R14 is the residue to look at first on this target: a positive charge on a helix whose neighboring contact residues, V10, I13 and L17, are greasy. A binder here has to cover the grease and also give that charge a partner. The target is a nucleoid-associated protein from a Halanaerobiaceae bacterium, possibly one domain of it. Methionines M3 and M6 extend the greasy strip, the 96–101 loop borders it, and R82 and K89 add more positive charge.

Target sequence: MDMNNMLEQVNFIREKLAALGEELKTVSIEGTDSNNILTAVVSGNGIVRNYFFNPDQIGSINKENLIQAIVEATNDALKKARKYEIDRKKEIAGNVNIPDMPGLF

The starting binder is a 90-residue helical minibinder. Its L38, L77 and L85 cover grease, E84 forms a salt bridge with the target's R14, and K34 reaches the loop.

Starting binder sequence: SEEEKEELRRMLREMRREIREVLREIGEYMDPEKVEKLRRMAREFVRKVRRAISPDSGASVEEARKMLEDLRFFLALLRIMDDELRRRSQ

In silico complex, binder last:
């Protein structure tokens, strides 16, 4: 069995996924609450960076809806960050070349 | 020895299960056509090993063990690929 081609594909994946891990630390992913009160900003690896109020909604903010908006926007951002990572991994896996093994036939 | 070949048969059964499981996990990220290529490679490898450890085989225990070690290396490559794809970023 010719393992060299498989080893090359494993090394390709390791390289690309290591690079993705670094990219995720720098990319910004946004989420918002259902009432569009604020935007949460997280990194691609799920670190909360900031929050921004929607200027059109400042007058509607109270204690109860602010707490709810923070929770909703943060969870929305984290869900999107996870999806971003998964989609990027699927792209990387899509570039893997699985060798044919004619000697096995 | 037939005792040694029976041990190899047990190891083969375990590795078949492990290969099946790791390929299912890889399939969460990899296209079905590519996963099927890996399954075909695994099936042919297992067939060769199973034939070598058959009671009717002329193959020696050493020949069978070497084939099983090649299969173990293939499984190790699949596990590395699976671990990398499934690893969460810190």
């Amino acid at each position: 069995m010719d393992m060299n081609n498989m080893l090359e594909q494993v090394n390709f994946i390791r390289e690309k996924l290591a690079a993705l891990g670094e990219e995720l630390k720098t990319v910004s992913i946004e989420g918002t609450d259902s009432n569009n009160i604020l935007t949460a900003v997280v990194s691609g690896n799920g670190i909360v960076r900031n929050y921004f109020f929607n200027p059109d909604q400042i007058g509607s903010i109270n204690k109860e809806n602010l707490i709810q908006a923070i929770v909703e926007a943060t969870n929305d951002a984290l869900k999107k960050a996870r999806k971003y990572e998964i989609d990027r991994k699927k792209e990387i896996a899509g570039n893997v070349n699985i060798p044919d093994m004619p000697g096995l036939f | 020895s037939e005792e040694e070949k029976e041990e190899l048969r047990r190891m083969l059964r375990e590795m078949r299960r492990e290969i099946r499981e790791v390929l299912r996990e890889i399939g969460e990220y990899m296209d079905p056509e590519k996963v099927e290529k890996l399954r075909r490679m695994a099936r042919e490898f297992v067939r060769k090993v199973r034939r070598a450890i058959s009671p009717d085989s002329g193959a020696s225990v050493e020949e069978a063990r070497k084939m099983l070690e090649d299969l173990r290396f293939f499984l190790a490559l699949l596990r590395i690929m699976d671990d990398e794809l499934r690893r969460r970023s810190q």

Everything below, structures and binding outcomes alike, is computed; nothing has been measured at the bench.

### Variant 1: K37R, E44M, F45T, F73Y

With K37R, E44M, F45T and F73Y, the binder is expected to bind just as tightly, so the starting design remains the current lead. On helix 2, R37 keeps K37's contact with the target's I98 and adds a hydrogen bond to its backbone. M44 swaps L104 for P102, while T45 leaves M1 and M3 for L104 and F105. On helix 3, Y73 stays on M3. The gains and losses probably offset each other.

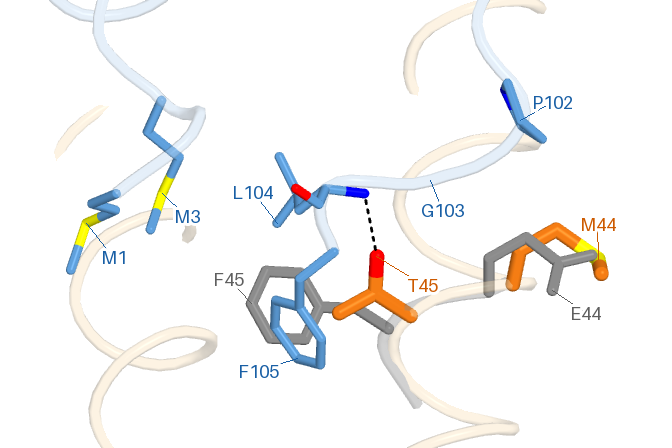
F45T and E44M near the target's M1, M3, P102 and L104; old side chains gray, new ones orange, target residues blue. These views use one predicted model apiece and draw its polar contacts as dashes; the description keeps to bonds found in a majority of the models.

### Variant 2: K37I, R88W

Here is the call for K37I and R88W: predicted binding is down, and the lead stays. I37 still touches the target's I98 and also reaches D100. In the C-terminal loop, R88 sits near the target's R82, positive against positive; W88 removes that clash and lies against G21, E85 and K89. K34 loses its contact with I98, but the contacts don't clearly explain the drop.

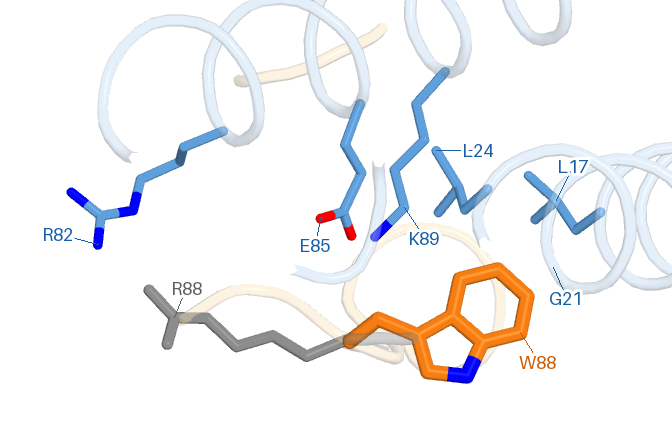
R88W beside the target's G21, R82, E85 and K89.

### Variant 3: K37R, E44D, L77F, R88E

It is through K37R, E44D, L77F and R88E that the binder is modified, and its predicted affinity for the target falls sharply. The lead is unchanged. The model doesn't settle on a trustworthy pose, so the new contacts can't be read. In the lead, L77 on helix 3 nestles against the target's M6, L7 and V10; the larger phenylalanine may not fit there. E88 offers R82 an opposite charge, yet that doesn't rescue the group.

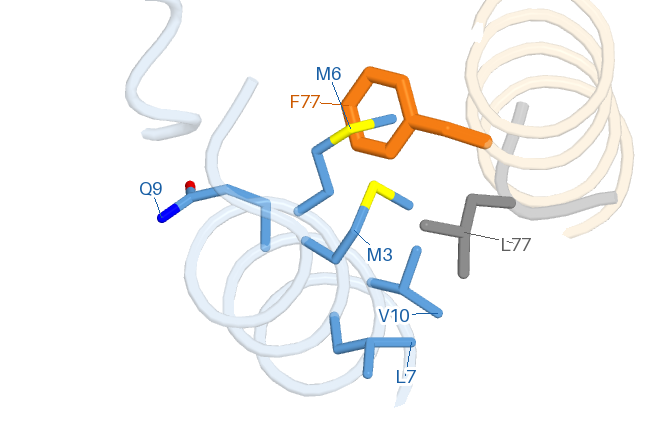
L77F near the target's M3, M6, L7 and V10.

### Variant 4: E84N, R88Q

With E84N and R88Q, the binder is expected to bind much less tightly, and the lead holds. E84, on helix 3, pairs with the target's R14 in the lead. Asparagine is polar but uncharged, so it can't form that salt bridge, which is a likely reason for the fall. R88Q also removes the like charge near R82, without visible benefit. No reliable pose shows what replaces these contacts.

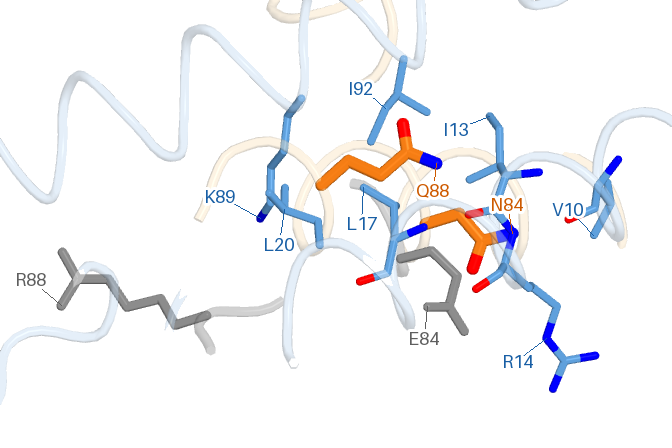
E84N and R88Q, laid onto the earlier design's pose, near the target's R14, L17 and K89.

### Variant 5: M30P, L38R, F74V, L85G

Here is the call for M30P, L38R, F74V and L85G: predicted binding is far down, with the lead kept. These positions touch the target's V96 (M30), M6 and I98 (L38), M3 (F74) and L17 (L85). The changes shrink or replace greasy side chains, and L38R puts a charge against a methionine and an isoleucine, which probably hurts. The model gives no dependable pose, so the blame can't be divided.

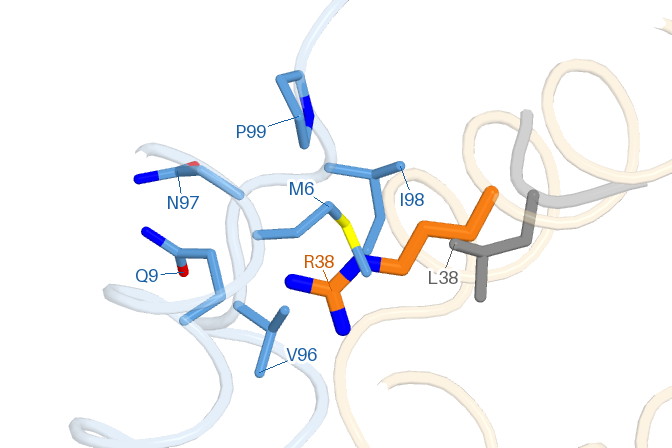
L38R, laid onto the earlier design's pose, near the target's M6, V96, I98 and P99.

### Variant 6: Y29H, R88K

It is through Y29H and R88K that the binder is modified, and its predicted affinity for the target drops steeply. The lead carries on. Y29, at the end of helix 1, rests on the target's K89, and histidine is a smaller, more polar ring. K88 keeps the positive charge near R82, so that repulsion probably remains. With the pose unresolved, neither change can be singled out.

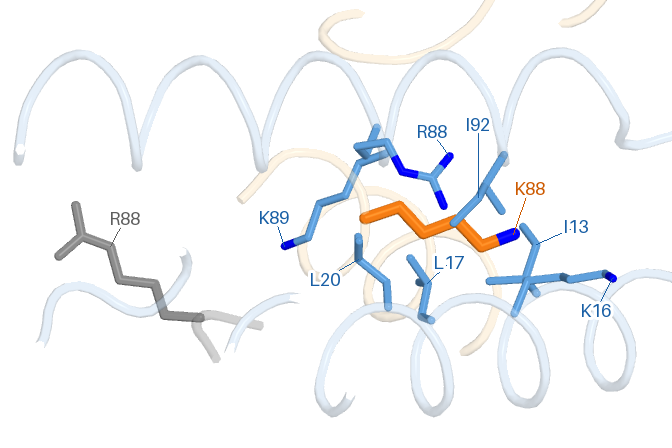
R88K, laid onto the earlier design's pose, near the target's L17, R88 and K89.

### Variant 7: E44K, F73R, L77F, M81V

With E44K, F73R, L77F and M81V, the binder is expected to bind far less tightly, so the lead stands. This time the pose is readable. F77 keeps the target's M6 and V10 and gains Q9 and P99, but loses L7. R73 still touches M3, V81 all but loses I13, and K44 is only marginally near L104. Elsewhere, M30 lets go of V96 and K37 of I98. The larger F77 may be disturbing the surrounding fit.

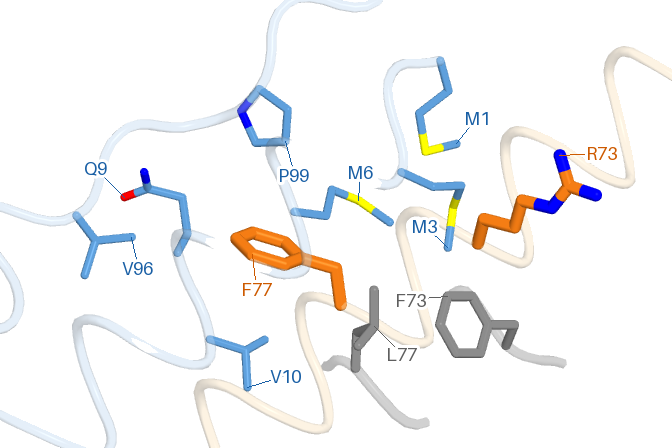
L77F and F73R near the target's M3, M6, Q9, V10 and P99.

### Variant 8: L38A, F73Y, L78D, L85F

Here is the call for L38A, F73Y, L78D and L85F: predicted binding is well down, and the lead is kept. The binder shifts on the target. A38 is too small to hold M6 and scarcely meets I98, while Y73 and F85 lose steady contact altogether. D78 does gain a salt bridge with the target's R14, but a new charge pair probably can't repay the lost greasy contact.

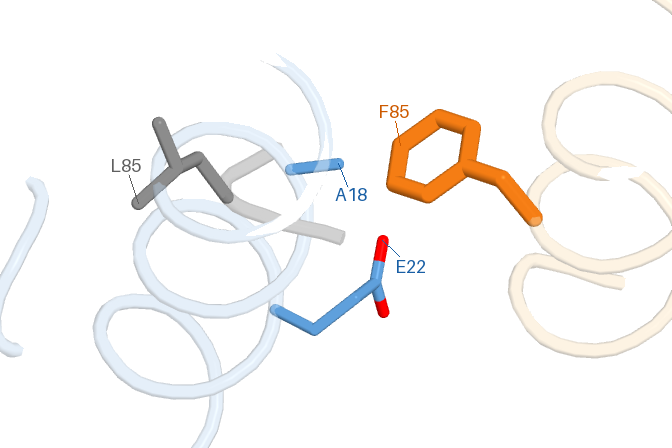
L85F near the target's A18 and E22, with the old binder laid onto the new pose.

### Variant 9: L38Q, L77S, L78F, E84F

It is through L38Q, L77S, L78F and E84F that the binder is modified, and its predicted affinity for the target falls heavily. No change is carried forward. L38 and L77 cover the target's M6 in the lead, and Q38 and S77 are more polar. F84 cannot pair with R14, probably a real cost. The pose is too uncertain to say which change matters most.

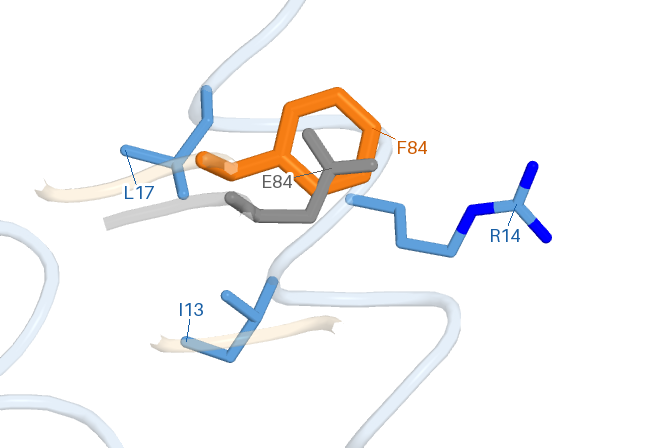
E84F near the target's I13, R14 and L17.

### Variant 10: L85F, Q90L

With L85F and Q90L, the binder is expected to bind more tightly, and both changes go into the new current lead. F85 keeps the target's L17 and the backbone hydrogen bond to K89, and its larger side chain also reaches I13 and A93. At the C-terminus, Q90 hardly met the target; L90 packs against N45, L78, A81 and R82. More greasy cover probably helps, though the two changes aren't separated.

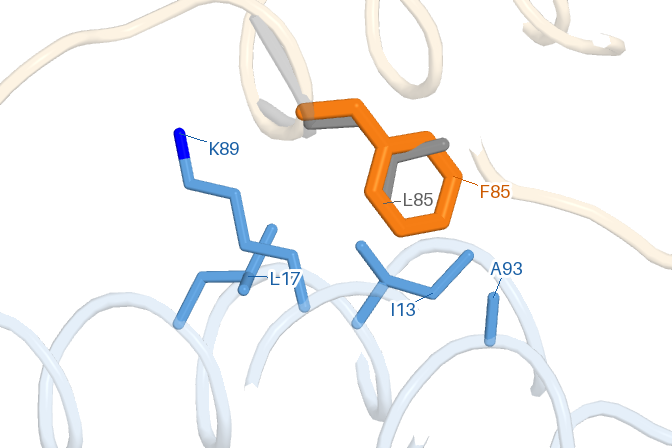
L85F near the target's I13, L17, K89 and A93.

### Variant 11: M30H, F73W, F74Y, L90R

Here is the call for M30H, F73W, F74Y and L90R: predicted binding is far down, leaving the new lead in place. M30 touches the target's V96 and I98, F73 and F74 both cover M3, and L90 sits by L78, A81 and R82. R90 would bring a positive charge close to R82, a plausible source of repulsion. The model finds no settled pose to confirm it.

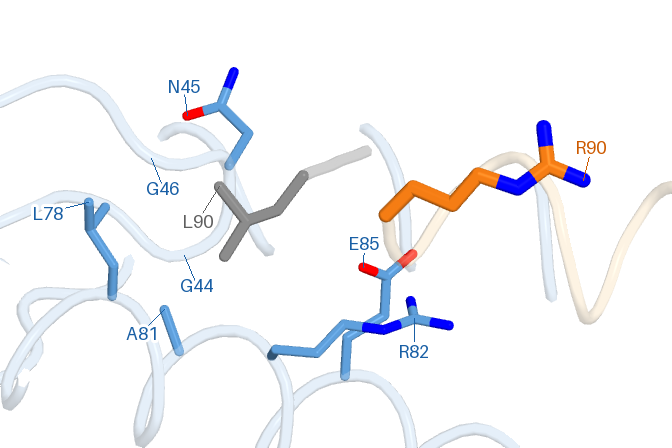
L90R, laid onto the earlier design's pose, near the target's N45, L78, A81 and R82.

### Variant 12: F73V, E84I

It is through F73V and E84I that the binder is modified, and its predicted affinity for the target falls sharply; the lead stays. V73 still touches the target's M3. I84 lies against I13, R14 and L17, so it gains greasy contact but gives up the salt bridge with R14. Losing that charge pair is the likeliest cost, though L77 also loses M6.

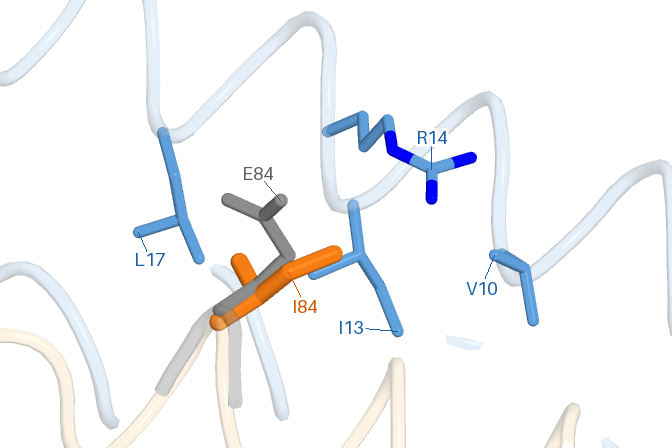
E84I near the target's V10, I13, R14 and L17.

### Variant 13: V46F, F85V, S89A, L90Q

With V46F, F85V, S89A and L90Q, the binder is expected to bind much less tightly, and the lead is retained. V46 has no steady contact to lose. F85 covers the target's I13, L17 and A93, and valine is smaller; Q90 restores the starting residue in place of a greasy one. Reduced greasy cover is a fair inference, but the pose is unreliable.

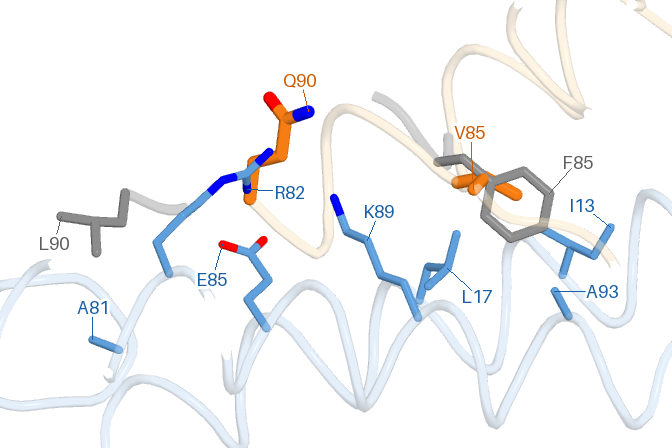
L90Q and F85V, laid onto the earlier design's pose, near the target's I13, L17, A81 and R82.

### Variant 14: K37E, F45R, E84S, F85A

Here is the call for K37E, F45R, E84S and F85A: predicted binding is sharply down, and nothing is carried forward. In the lead, K37 forms a salt bridge with the target's D100, and E84 forms one with R14. E37 would set negative against negative, while S84 has no charge to offer; losing both pairs probably hurts. F45R and F85A also replace greasy side chains, and no clear pose separates the effects.

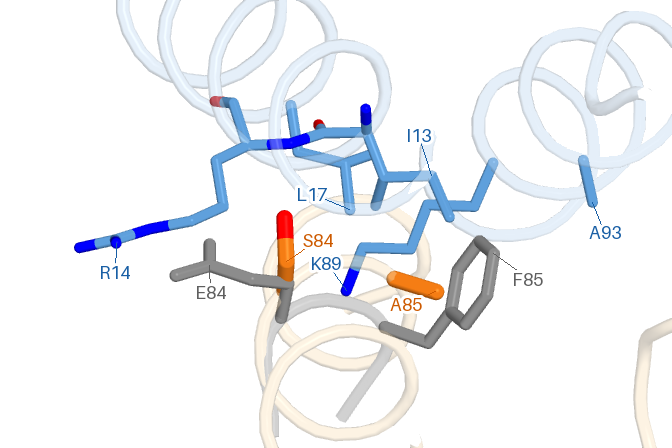
E84S and F85A, laid onto the earlier design's pose, near the target's I13, R14, L17 and A93.

### Variant 15: E69I, R87L

It is through E69I and R87L that the binder is modified, and its predicted affinity for the target drops a long way. The lead remains. Residue 69 has no steady contact before or after, and residue 87 keeps its backbone hydrogen bond to the target's K89. The visible loss is next door, where L90 comes away from L78, A81 and R82. That may contribute, but the contacts don't fully explain so large a fall.

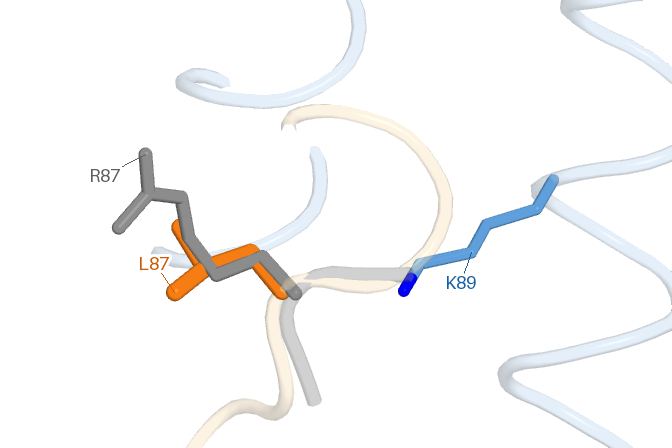
R87L near the target's K89.

### Variant 16: Y29F, L38Y, R40I, D70E

With Y29F, L38Y, R40I and D70E, the binder is expected to bind more tightly, and all four changes enter the current lead. Y38 keeps the target's M6 and I98 and adds Q9, including a hydrogen bond. I40, replacing an arginine without steady contact, meets M101. F29 stays on K89, while E70 nearly loses touch. A tyrosine that offers both a ring and a polar group probably suits this mixed patch, but the group isn't dissected.

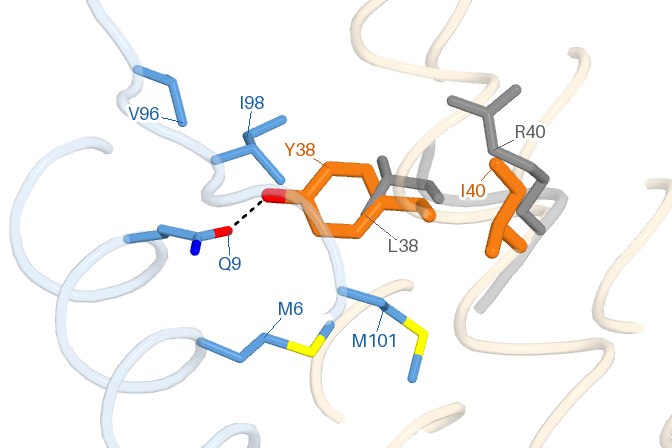
L38Y and R40I near the target's M6, Q9, I98 and M101.

### Variant 17: M30G, K34L, F74V, L77Y

Here is the call for M30G, K34L, F74V and L77Y: predicted binding is far down, and the lead is untouched. M30 covers the target's A93 and V96, F74 covers M3 and M6, and L77 sits on M6, L7 and V10. K34 hydrogen-bonds to the backbone of V96, which leucine's side chain can't do; that is one likely loss. The pose is unsettled, so the shares stay unknown.

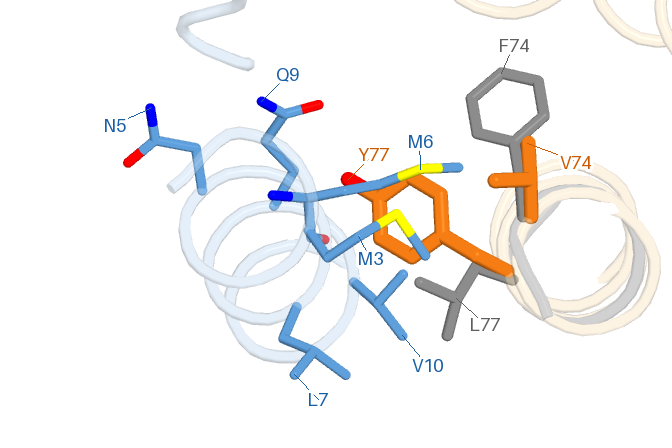
L77Y and F74V, laid onto the earlier design's pose, near the target's M3, M6, L7 and V10.

### Variant 18: I40S, F74Y, L78I, F85V

It is through I40S, F74Y, L78I and F85V that the binder is modified, and its predicted affinity for the target falls steeply. The lead stays as it is. I40 meets the target's M101, F74 meets M3 and M6, and F85 covers I13, L17 and A93. Serine and valine offer less greasy surface at two of these places, a probable cost. No firm pose shows what L78I does.

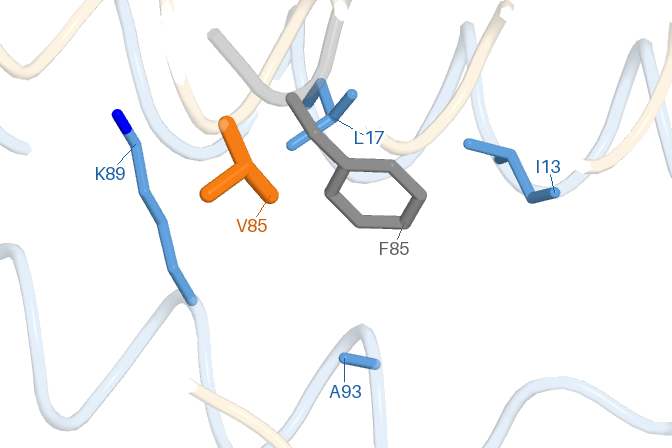
F85V near the target's I13, L17, K89 and A93.

### Where this leaves the design

The best design overall is the lead from variant 16, which carries L85F, Q90L, Y29F, L38Y, R40I and D70E.

Final binder sequence: SEEEKEELRRMLREMRREIREVLREIGEFMDPEKVEKYRIMAREFVRKVRRAISPDSGASVEEARKMLEELRFFLALLRIMDDEFRRRSL

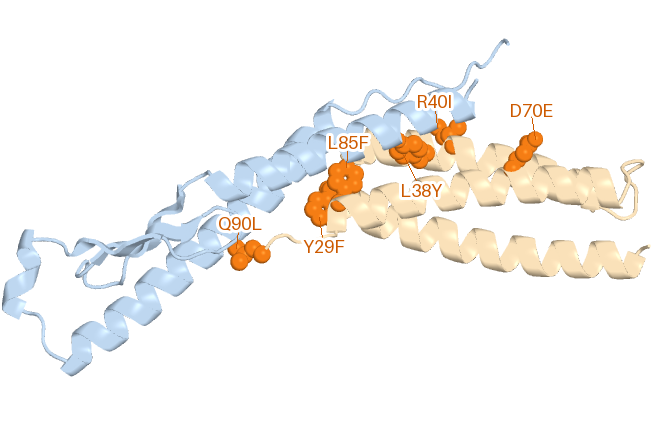
The whole final complex, target pale blue and binder pale orange, with side chains that differ from the start as orange spheres.

### What this target wants from a binder

The predictions favor a greasy helix 3 with one well-placed negative charge. E84 should stay: asparagine, phenylalanine, isoleucine and serine all lose the charge that pairs with the target's R14, and every variant carrying one falls far, though always with other changes. Position 85 favors phenylalanine over I13, L17 and A93, provided the surrounding contacts hold; glycine, alanine and valine appear only in losing groups. L77 looks best left alone, since phenylalanine, serine and tyrosine all come with large drops. F74 likewise has no successful replacement.

On helix 2, tyrosine at 38 suits M6, Q9 and I98, while arginine, alanine and glutamine there accompany large losses. Keep K34 for the loop backbone. Position 37 favors a positive charge near D100, with arginine at least tolerated in one level variant. Isoleucine at 40 and leucine at 90 each arrive in a winning group, so their individual worth is likely but unproven.

Avoid charges against the methionines and I98, and extra positive charge near R82. Swapping R88 alone for a cure is not supported: tryptophan, glutamate, glutamine and lysine all sit in losing variants.